An isoleucine on a strand of Desulfobulbus acetolactate synthase sits at the heart of this site, offering an antibody both a backbone to pair with and a nonpolar side chain to lean on. A helix runs alongside it.

The target sequence: MNTAILRLTVNNHPGVMLQICGLFARRAFNLEGIFCNAIDQGATSCIWLTVDETDKLEQVIKQLAKLEDVLAIEERDDARARIQEMEALMARIA

The starting antibody Fv: VH: QITLKESGPTLVKPTQTLTLTCTFSGFSHKYYLVADSWIRQPPGKALEWLASIDSFGDTINNPSLKSRLTVTKDTSKNQVVLTMTNMDPVDTATYYCARSATKGENRGALEIWGQGTLVTVSS VL: DIQMTQSPSSLSTSVGDRVTITCRASQDISKYLAWYQQKPGKAPKLLIYAASKLQSGVASRFSGSGSGTDFTFTISSLQPEDVATYFCQQGYSSALTFGQGTKLEIK

In silico complex, binder last:
Amino acid sequence: MNTAILRLTVNNHPGVMLQICGLFARRAFNLEGIFCNAIDQGATSCIWLTVDETDKLEQVIKQLAKLEDVLAIEERDDARARIQEMEALMARIA
Amino acid sequence: QITLKESGPTLVKPTQTLTLTCTFSGFSHKYYLVADSWIRQPPGKALEWLASIDSFGDTINNPSLKSRLTVTKDTSKNQVVLTMTNMDPVDTATYYCARSATKGENRGALEIWGQGTLVTVSS
Amino acid sequence: DIQMTQSPSSLSTSVGDRVTITCRASQDISKYLAWYQQKPGKAPKLLIYAASKLQSGVASRFSGSGSGTDFTFTISSLQPEDVATYFCQQGYSSALTFGQGTKLEIK
């Protein structure tokens, strides 16, 4: 299975995570992982997404780009090892 | 860091079509919510925006030149291409490509510029 | 389109002087105003975005203010390396427009 790593920068507003997750759910896309943390003293959030399907990924990204609170979207396959480290850390503290 | 570099002919005859290519290089990942712009500057004169293309291929051209301009992108080659028809000696300028964000506080601010390429239009 | 009018067109001052350049937009552009420095033979360099926010790596003597239609760029104490042309640019519209530039020289 191929996965893609996306990094989103969003305004830290109520409901932004619901909008993002709902967009994936409405399109029947698997969202394999989510890491979210506030940045810029809480003004914005950094969101890491791991997604399964890559052949329609650009269309999903275009829809994410239409969300008012989404400020940046990056494809970050270079971050895969760091994402795996974060997953391992979460498993240990569980 | 992403770098931009303009390439193409440096001498063009009047009435010919100019084709310039902006090539992105360096350690990069794909960015969305950015736009790539072509800007020119005649020697000793002001900057003039020509055209822009966003991450999704949507374009906007300077209205004063719009029938002369086409901007396309080839994501497989990391390239944005400007085509400008019916060149005239007044089009002699340094041509730049540059990148900006399309959202957030820095939208429209051109953070990354190529070094520029001088295009001379004469017979 | 949105016209950007920059004043003065040229300026000659002494090292250590305060430099002020103004930029006026033909319509409300909120805070989406950038300032650039361009030295001869080189590409422009972004100094200020969002009217007042300093770009990373830019000296703190550079500052900007304003919103709406009237904007100001300031060098608090002119240094020899600041000899350049400075210009504003609006990014409110996707159709970008630039001021005509201010050529800054040292007496």

HC and LC denote the binder's heavy and light chains, each numbered sequentially. Every structure and binding outcome here is computed, and none is measured.

At the outset, CDR-H1 follows the target strand, with HC Lys30 and Tyr32 making backbone hydrogen bonds to target Glu75 and Ile73, respectively. HC Phe56 of CDR-H2 rests on the helix, and HC Lys103 of CDR-H3 reaches the helix's end.

## Round 1: HC 30, 56 and 103

What does HC K30D+F56Y+K103V do to affinity? It lowers it sharply, by prediction.

No reliable pose emerges, so we reason from the old contacts. Valine cannot reproduce the hydrogen bonds from HC Lys103 to the backbone of target Ala65, Leu67 and Val70. HC Asp30 may repel target Glu75, and HC Tyr56 brings a hydroxyl to a largely nonpolar patch. The start remains our reference.

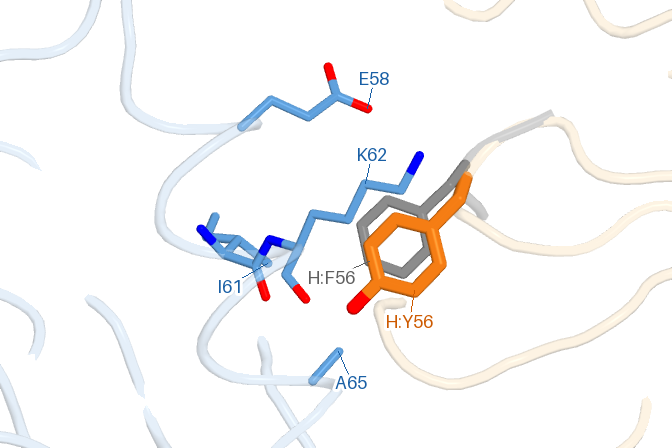
HC F56Y is overlaid on the earlier pose beside target Glu58, Ile61, Lys62 and Ala65, with the old side chain gray, the new orange and the target blue. Throughout, dashed lines are the polar contacts of just the one model drawn; only those that persist from model to model count as bonds in the text.

## Round 2: HC 29 and 55

Say we build in HC H29A+S55E. Gain, loss, or no real change? A predicted loss.

HC His29 hydrogen-bonds to target Glu74 and lies against it and Arg76, whereas alanine only grazes Glu75 and Arg76. HC Ser55 brushed target Glu58, and its replacement finds no lasting partner. Losing the ring is the likelier cause.

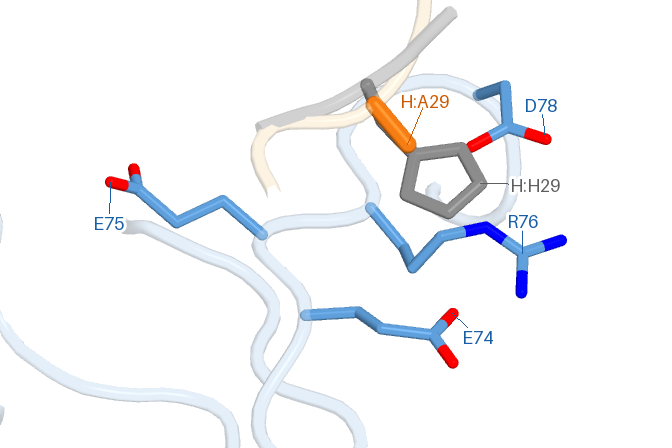
HC H29A is shown with target Glu74, Glu75 and Arg76.

## Round 3: HC 29, 32 and 56

Would HC H29Y+Y32L+F56R bind more weakly than the reference, or more strongly? Far more weakly, the prediction says.

The variant cannot be placed with confidence. Leucine gives up the HC Tyr32 ring that covered target Ile61 and Ile73, while HC Arg56 would put positive charge beside target Lys62. Either could be costly.

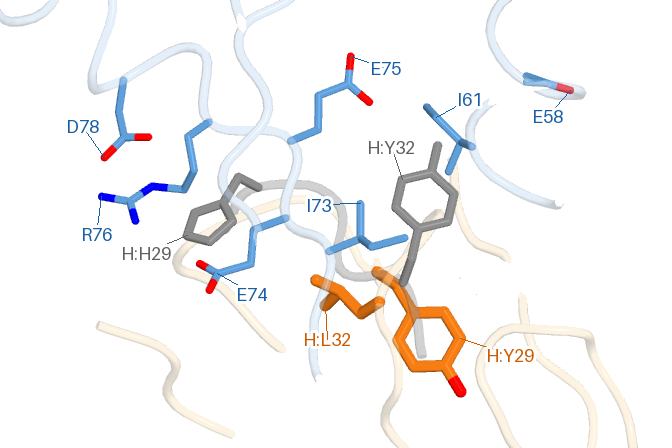
HC Y32L+H29Y appears with target Ile61, Ile73, Glu74, Glu75 and Arg76.

## Round 4: HC 28, 29 and 32

Any binding penalty from HC S28K+H29F+Y32W? None; it's a predicted bonus, and this becomes the reference.

HC Trp32 keeps tyrosine's packing and its hydrogen bonds to target Ile73 and Glu75, and the larger ring also reaches target Glu58. HC Phe29 still lies on target Glu74 and Arg76, though without histidine's hydrogen bond. HC Lys28 has no stable contact, and HC Leu33 slips away from target Val70 and Leu71. Broader aromatic coverage may explain the gain, but we cannot credit one change.

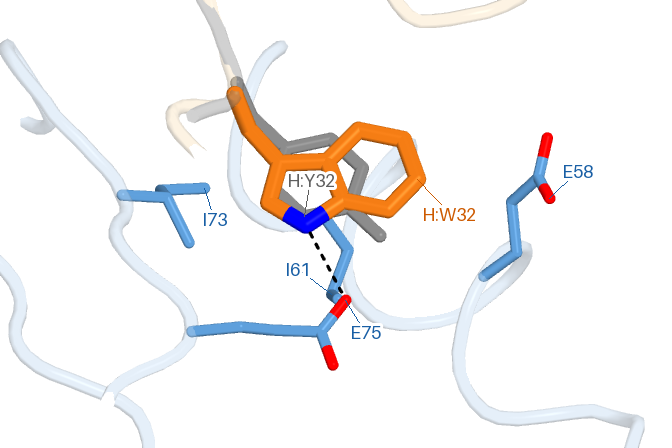
HC Y32W is shown among target Glu58, Ile61, Ile73 and Glu75.

## Round 5: HC 31 and 57

Relative to the reference, is HC Y31D+G57D tighter or looser? Tighter, as computed, so both changes carry forward.

HC Tyr31 rested against target Glu74, and aspartate now sets a like charge near it. HC position 57 holds no lasting contact before or after. The contacts do not explain this gain.

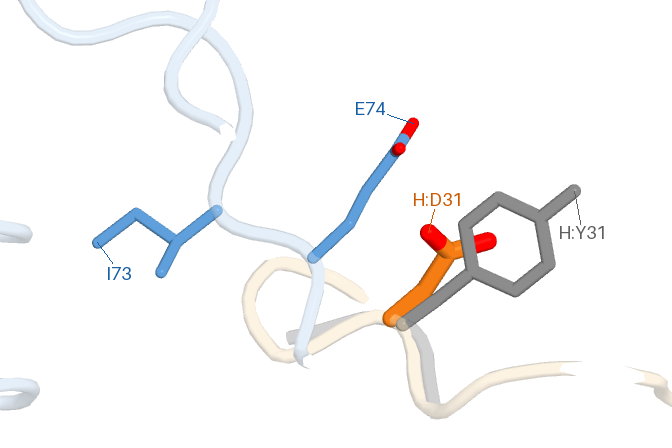
HC Y31D sits beside target Ile73 and Glu74.

## Round 6: HC 55, 103 and 111

What does HC S55K+K103H+E111V do to predicted affinity? It raises it, giving us a new reference.

HC His103 keeps the hydrogen bond to target Ala65's backbone and the packing against Leu71, but drops the bonds to Leu67 and Val70. HC Lys55 only skims target Glu58, and HC position 111 stays out of contact. A more favorable charge near that glutamate might help, though the cause is unresolved.

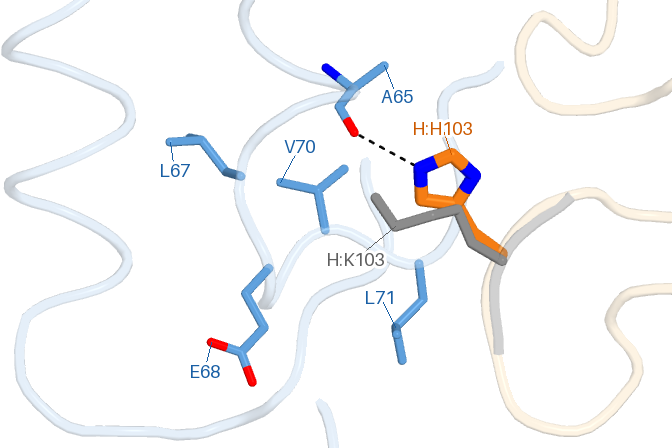
HC K103H is shown with target Ala65, Leu67, Val70 and Leu71.

## Round 7: HC 29, 33 and 56

Suppose we make HC F29Y+L33M+F56W. Gain, loss, or neither? A large computed loss.

HC Tyr29 retains its neighbors, HC Met33 adds target Val70 and Leu71, and HC Trp56 adds packing and a hydrogen bond at target Glu58. Yet HC His103 loses its bond to target Ala65. Perhaps the bulkier residues disturb the fit; touching more of the target need not help.

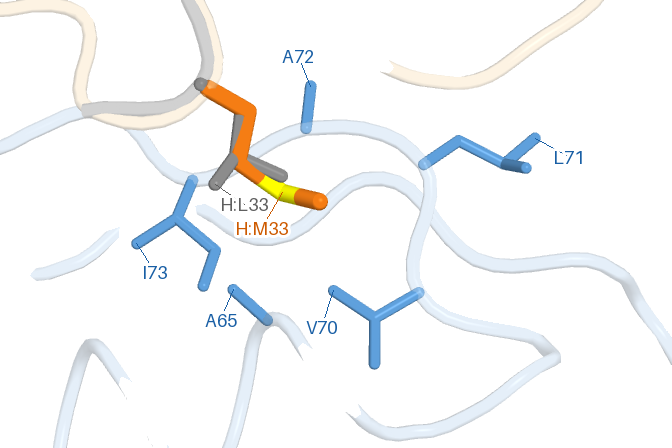
HC L33M faces target Ala65 and Val70 through Ile73.

## Round 8: HC 56 and 58

Would HC F56R+D58G be weaker or stronger? We expect much weaker binding.

In the reference, HC Phe56 covers target Ile61, Lys62 and Ala65, while HC Asp58 forms a salt bridge with that lysine. The new pose is uncertain, but removing the acid and adding arginine could turn attraction into repulsion.

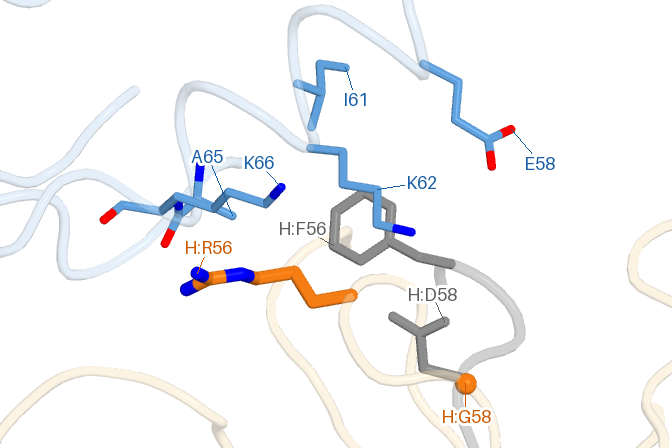
HC F56R+D58G is laid onto the earlier pose near target Ile61, Lys62, Ala65 and Lys66.

## Round 9: HC 28, 33 and 58

Any penalty from HC K28F+L33V+D58E? Yes, a heavy predicted one.

The shorter HC Val33 picks up target Leu71 but no longer reaches Ala65. HC Glu58 preserves the salt bridge, and HC Phe28 loses a faint touch on target Asp78. New contacts elsewhere, including a salt bridge from HC Lys30 to target Glu75, do not compensate. Leucine's fit between helix and strand may be what is missed.

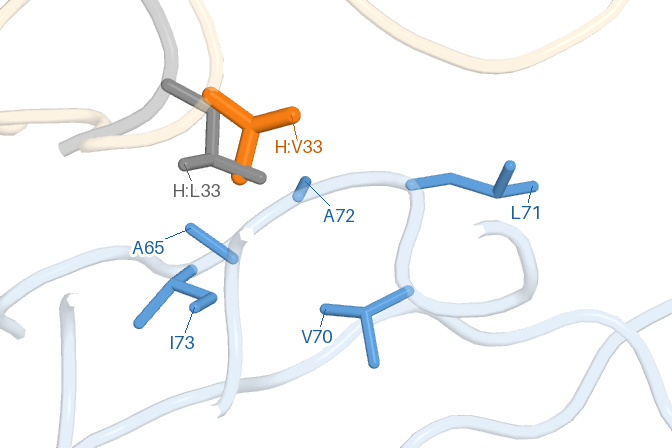
HC L33V is shown with target Ala65, Leu71, Ala72 and Ile73.

## Round 10: HC 29, 33 and 56

Is HC F29L+L33V+F56S a tighter or a looser binder? Far looser, as modelled.

There is no dependable pose to inspect. All three side chains shrink, plausibly thinning the packing on the target's strand and helix at once.

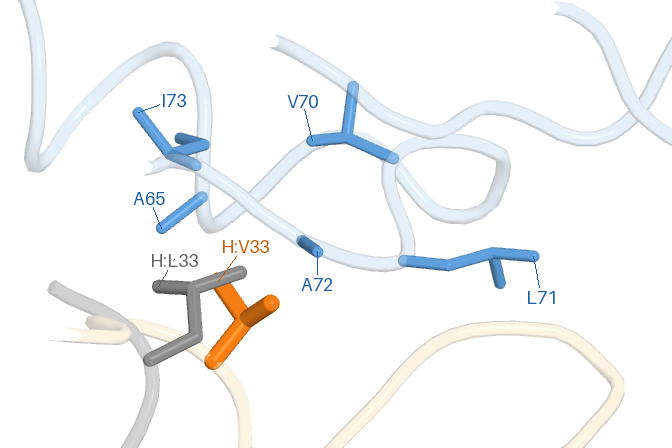
HC L33V appears beside target Ala65 and Val70 through Ile73.

## Round 11: The same positions

What does HC F29M+L33I+F56M do to affinity? The predicted value drops steeply.

These residues stay hydrophobic, yet no convincing pose results. Flexible methionines replace the flat rings on target Arg76 and Ile61, and isoleucine branches closer to the backbone than leucine. Shape probably matters as well as greasiness.

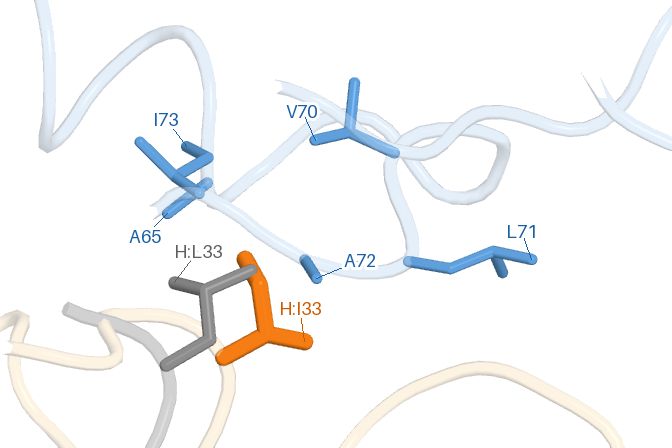
HC L33I is drawn with target Ala65, Ala72 and Ile73.

## Round 12: HC 31, 56 and 58

Say we introduce HC D31A+F56L+D58E. Does binding gain, lose or hold? It is predicted to lose a great deal.

HC Ala31 removes the like charge near target Glu74. But HC Leu56 meets only target Glu58 and Lys62, leaving Ile61 and Ala65, and the salt bridge from HC position 58 fades to a glancing touch. A loosened hold on the helix is a reasonable explanation.

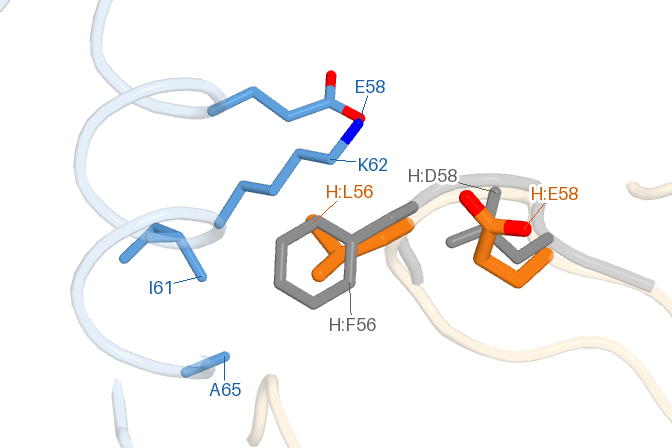
HC F56L+D58E faces target Glu58, Ile61, Lys62 and Ala65.

## Round 13: HC 29 and 56

Would HC F29S+F56Y bind more weakly or more strongly? Much more weakly, by computation.

With no trustworthy pose, we can only infer why. Serine is too small to replace HC Phe29 over target Glu74 and Arg76, and the HC Tyr56 hydroxyl may be awkward to bury against the helix.

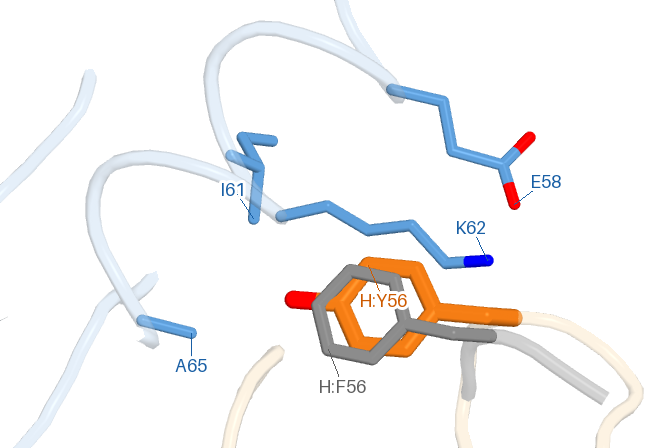
HC F56Y is shown near target Ile61, Lys62 and Ala65.

## Round 14: HC 29, 32 and 56

Does HC F29K+W32T+F56Y carry a penalty? Yes, a severe one is predicted.

The binding geometry is unresolved. Threonine is unlikely to span target Glu58, Ile61 and Ile73 as HC Trp32 does, and HC Lys29 may repel target Arg76. HC Tyr56 again arrives in company, so its own effect is unknown.

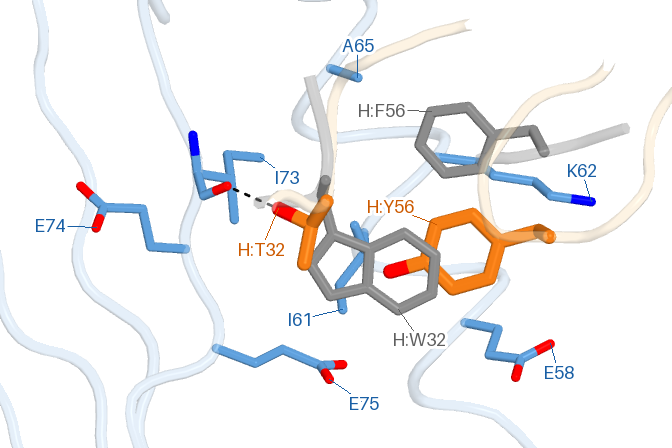
HC W32T+F56Y appears with target Glu58, Ile61, Lys62, Ile73 and Glu75.

## Round 15: HC 31, 33 and 103

Against the reference, is HC D31T+L33D+H103F tighter or looser? Much looser, in the prediction.

No pose is secure. HC Asp33 would push charge into the nonpolar patch of target Ala65, Ala72 and Ile73, and the HC Phe103 ring cannot donate histidine's hydrogen bond. Any relief from removing the charge of HC Asp31 seems outweighed.

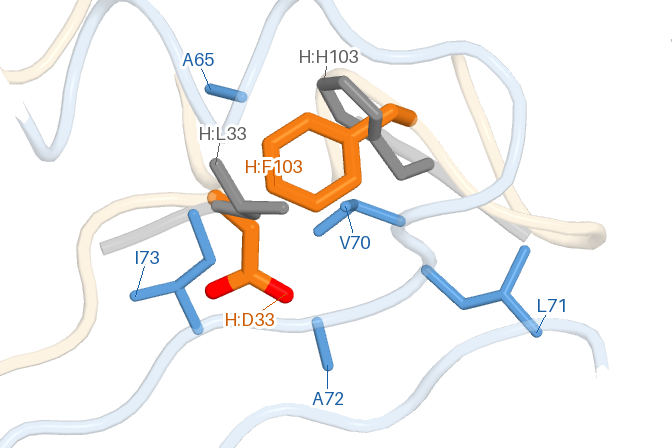
HC H103F+L33D is drawn with target Ala65 and Val70 through Ile73.

## Round 16: HC 30, 33 and 58

What does HC K30R+L33I+D58V do to computed affinity? It lowers it greatly.

HC Arg30 keeps its backbone bond and adds packing and a salt bridge at target Glu75, which HC Trp32 now also leans on. HC Ile33 adds target Leu71. However, HC Val58 abandons the salt bridge to target Lys62. That loss, or isoleucine's different branching, may outweigh the additions.

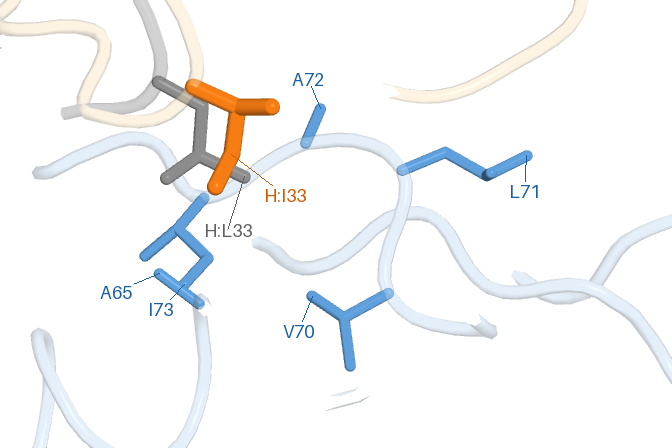
HC L33I sits by target Ala65, Leu71, Ala72 and Ile73.

## What does this target want?

The best design is the round 6 reference, predicted to bind far better than the start, with a confidently modelled interface. It carries HC S28K+H29F+Y31D+Y32W+S55K+G57D+K103H+E111V and an unchanged LC.

Its sequence: VH: QITLKESGPTLVKPTQTLTLTCTFSGFKFKDWLVADSWIRQPPGKALEWLASIDKFDDTINNPSLKSRLTVTKDTSKNQVVLTMTNMDPVDTATYYCARSATHGENRGALVIWGQGTLVTVSS VL: DIQMTQSPSSLSTSVGDRVTITCRASQDISKYLAWYQQKPGKAPKLLIYAASKLQSGVASRFSGSGSGTDFTFTISSLQPEDVATYFCQQGYSSALTFGQGTKLEIK

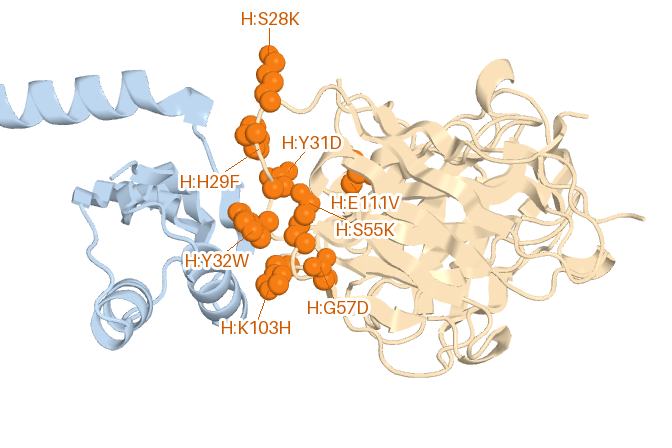
The whole final complex shows the target in pale blue, the binder in pale orange and the changed side chains as orange spheres.

Along the strand, the predictions favor backbone pairing from HC positions 30 and 32 to target Glu75 and Ile73. They favor a flat ring at HC 29 over target Glu74 and Arg76, tryptophan at HC 32 bridging strand and helix, and leucine at HC 33 between target Ala65 and Ile73.

On the helix, they favor phenylalanine at HC 56, aspartate at HC 58 opposite target Lys62, and a hydrogen-bond donor such as histidine at HC 103 for target Ala65's backbone.

Because the changes came in groups, each preference is an inference. Still, the predictions argue against shrinking the aromatic residues, placing charge or even similar-looking substitutes at HC 33 and 56, and giving up the hold on the helix for extra contacts elsewhere.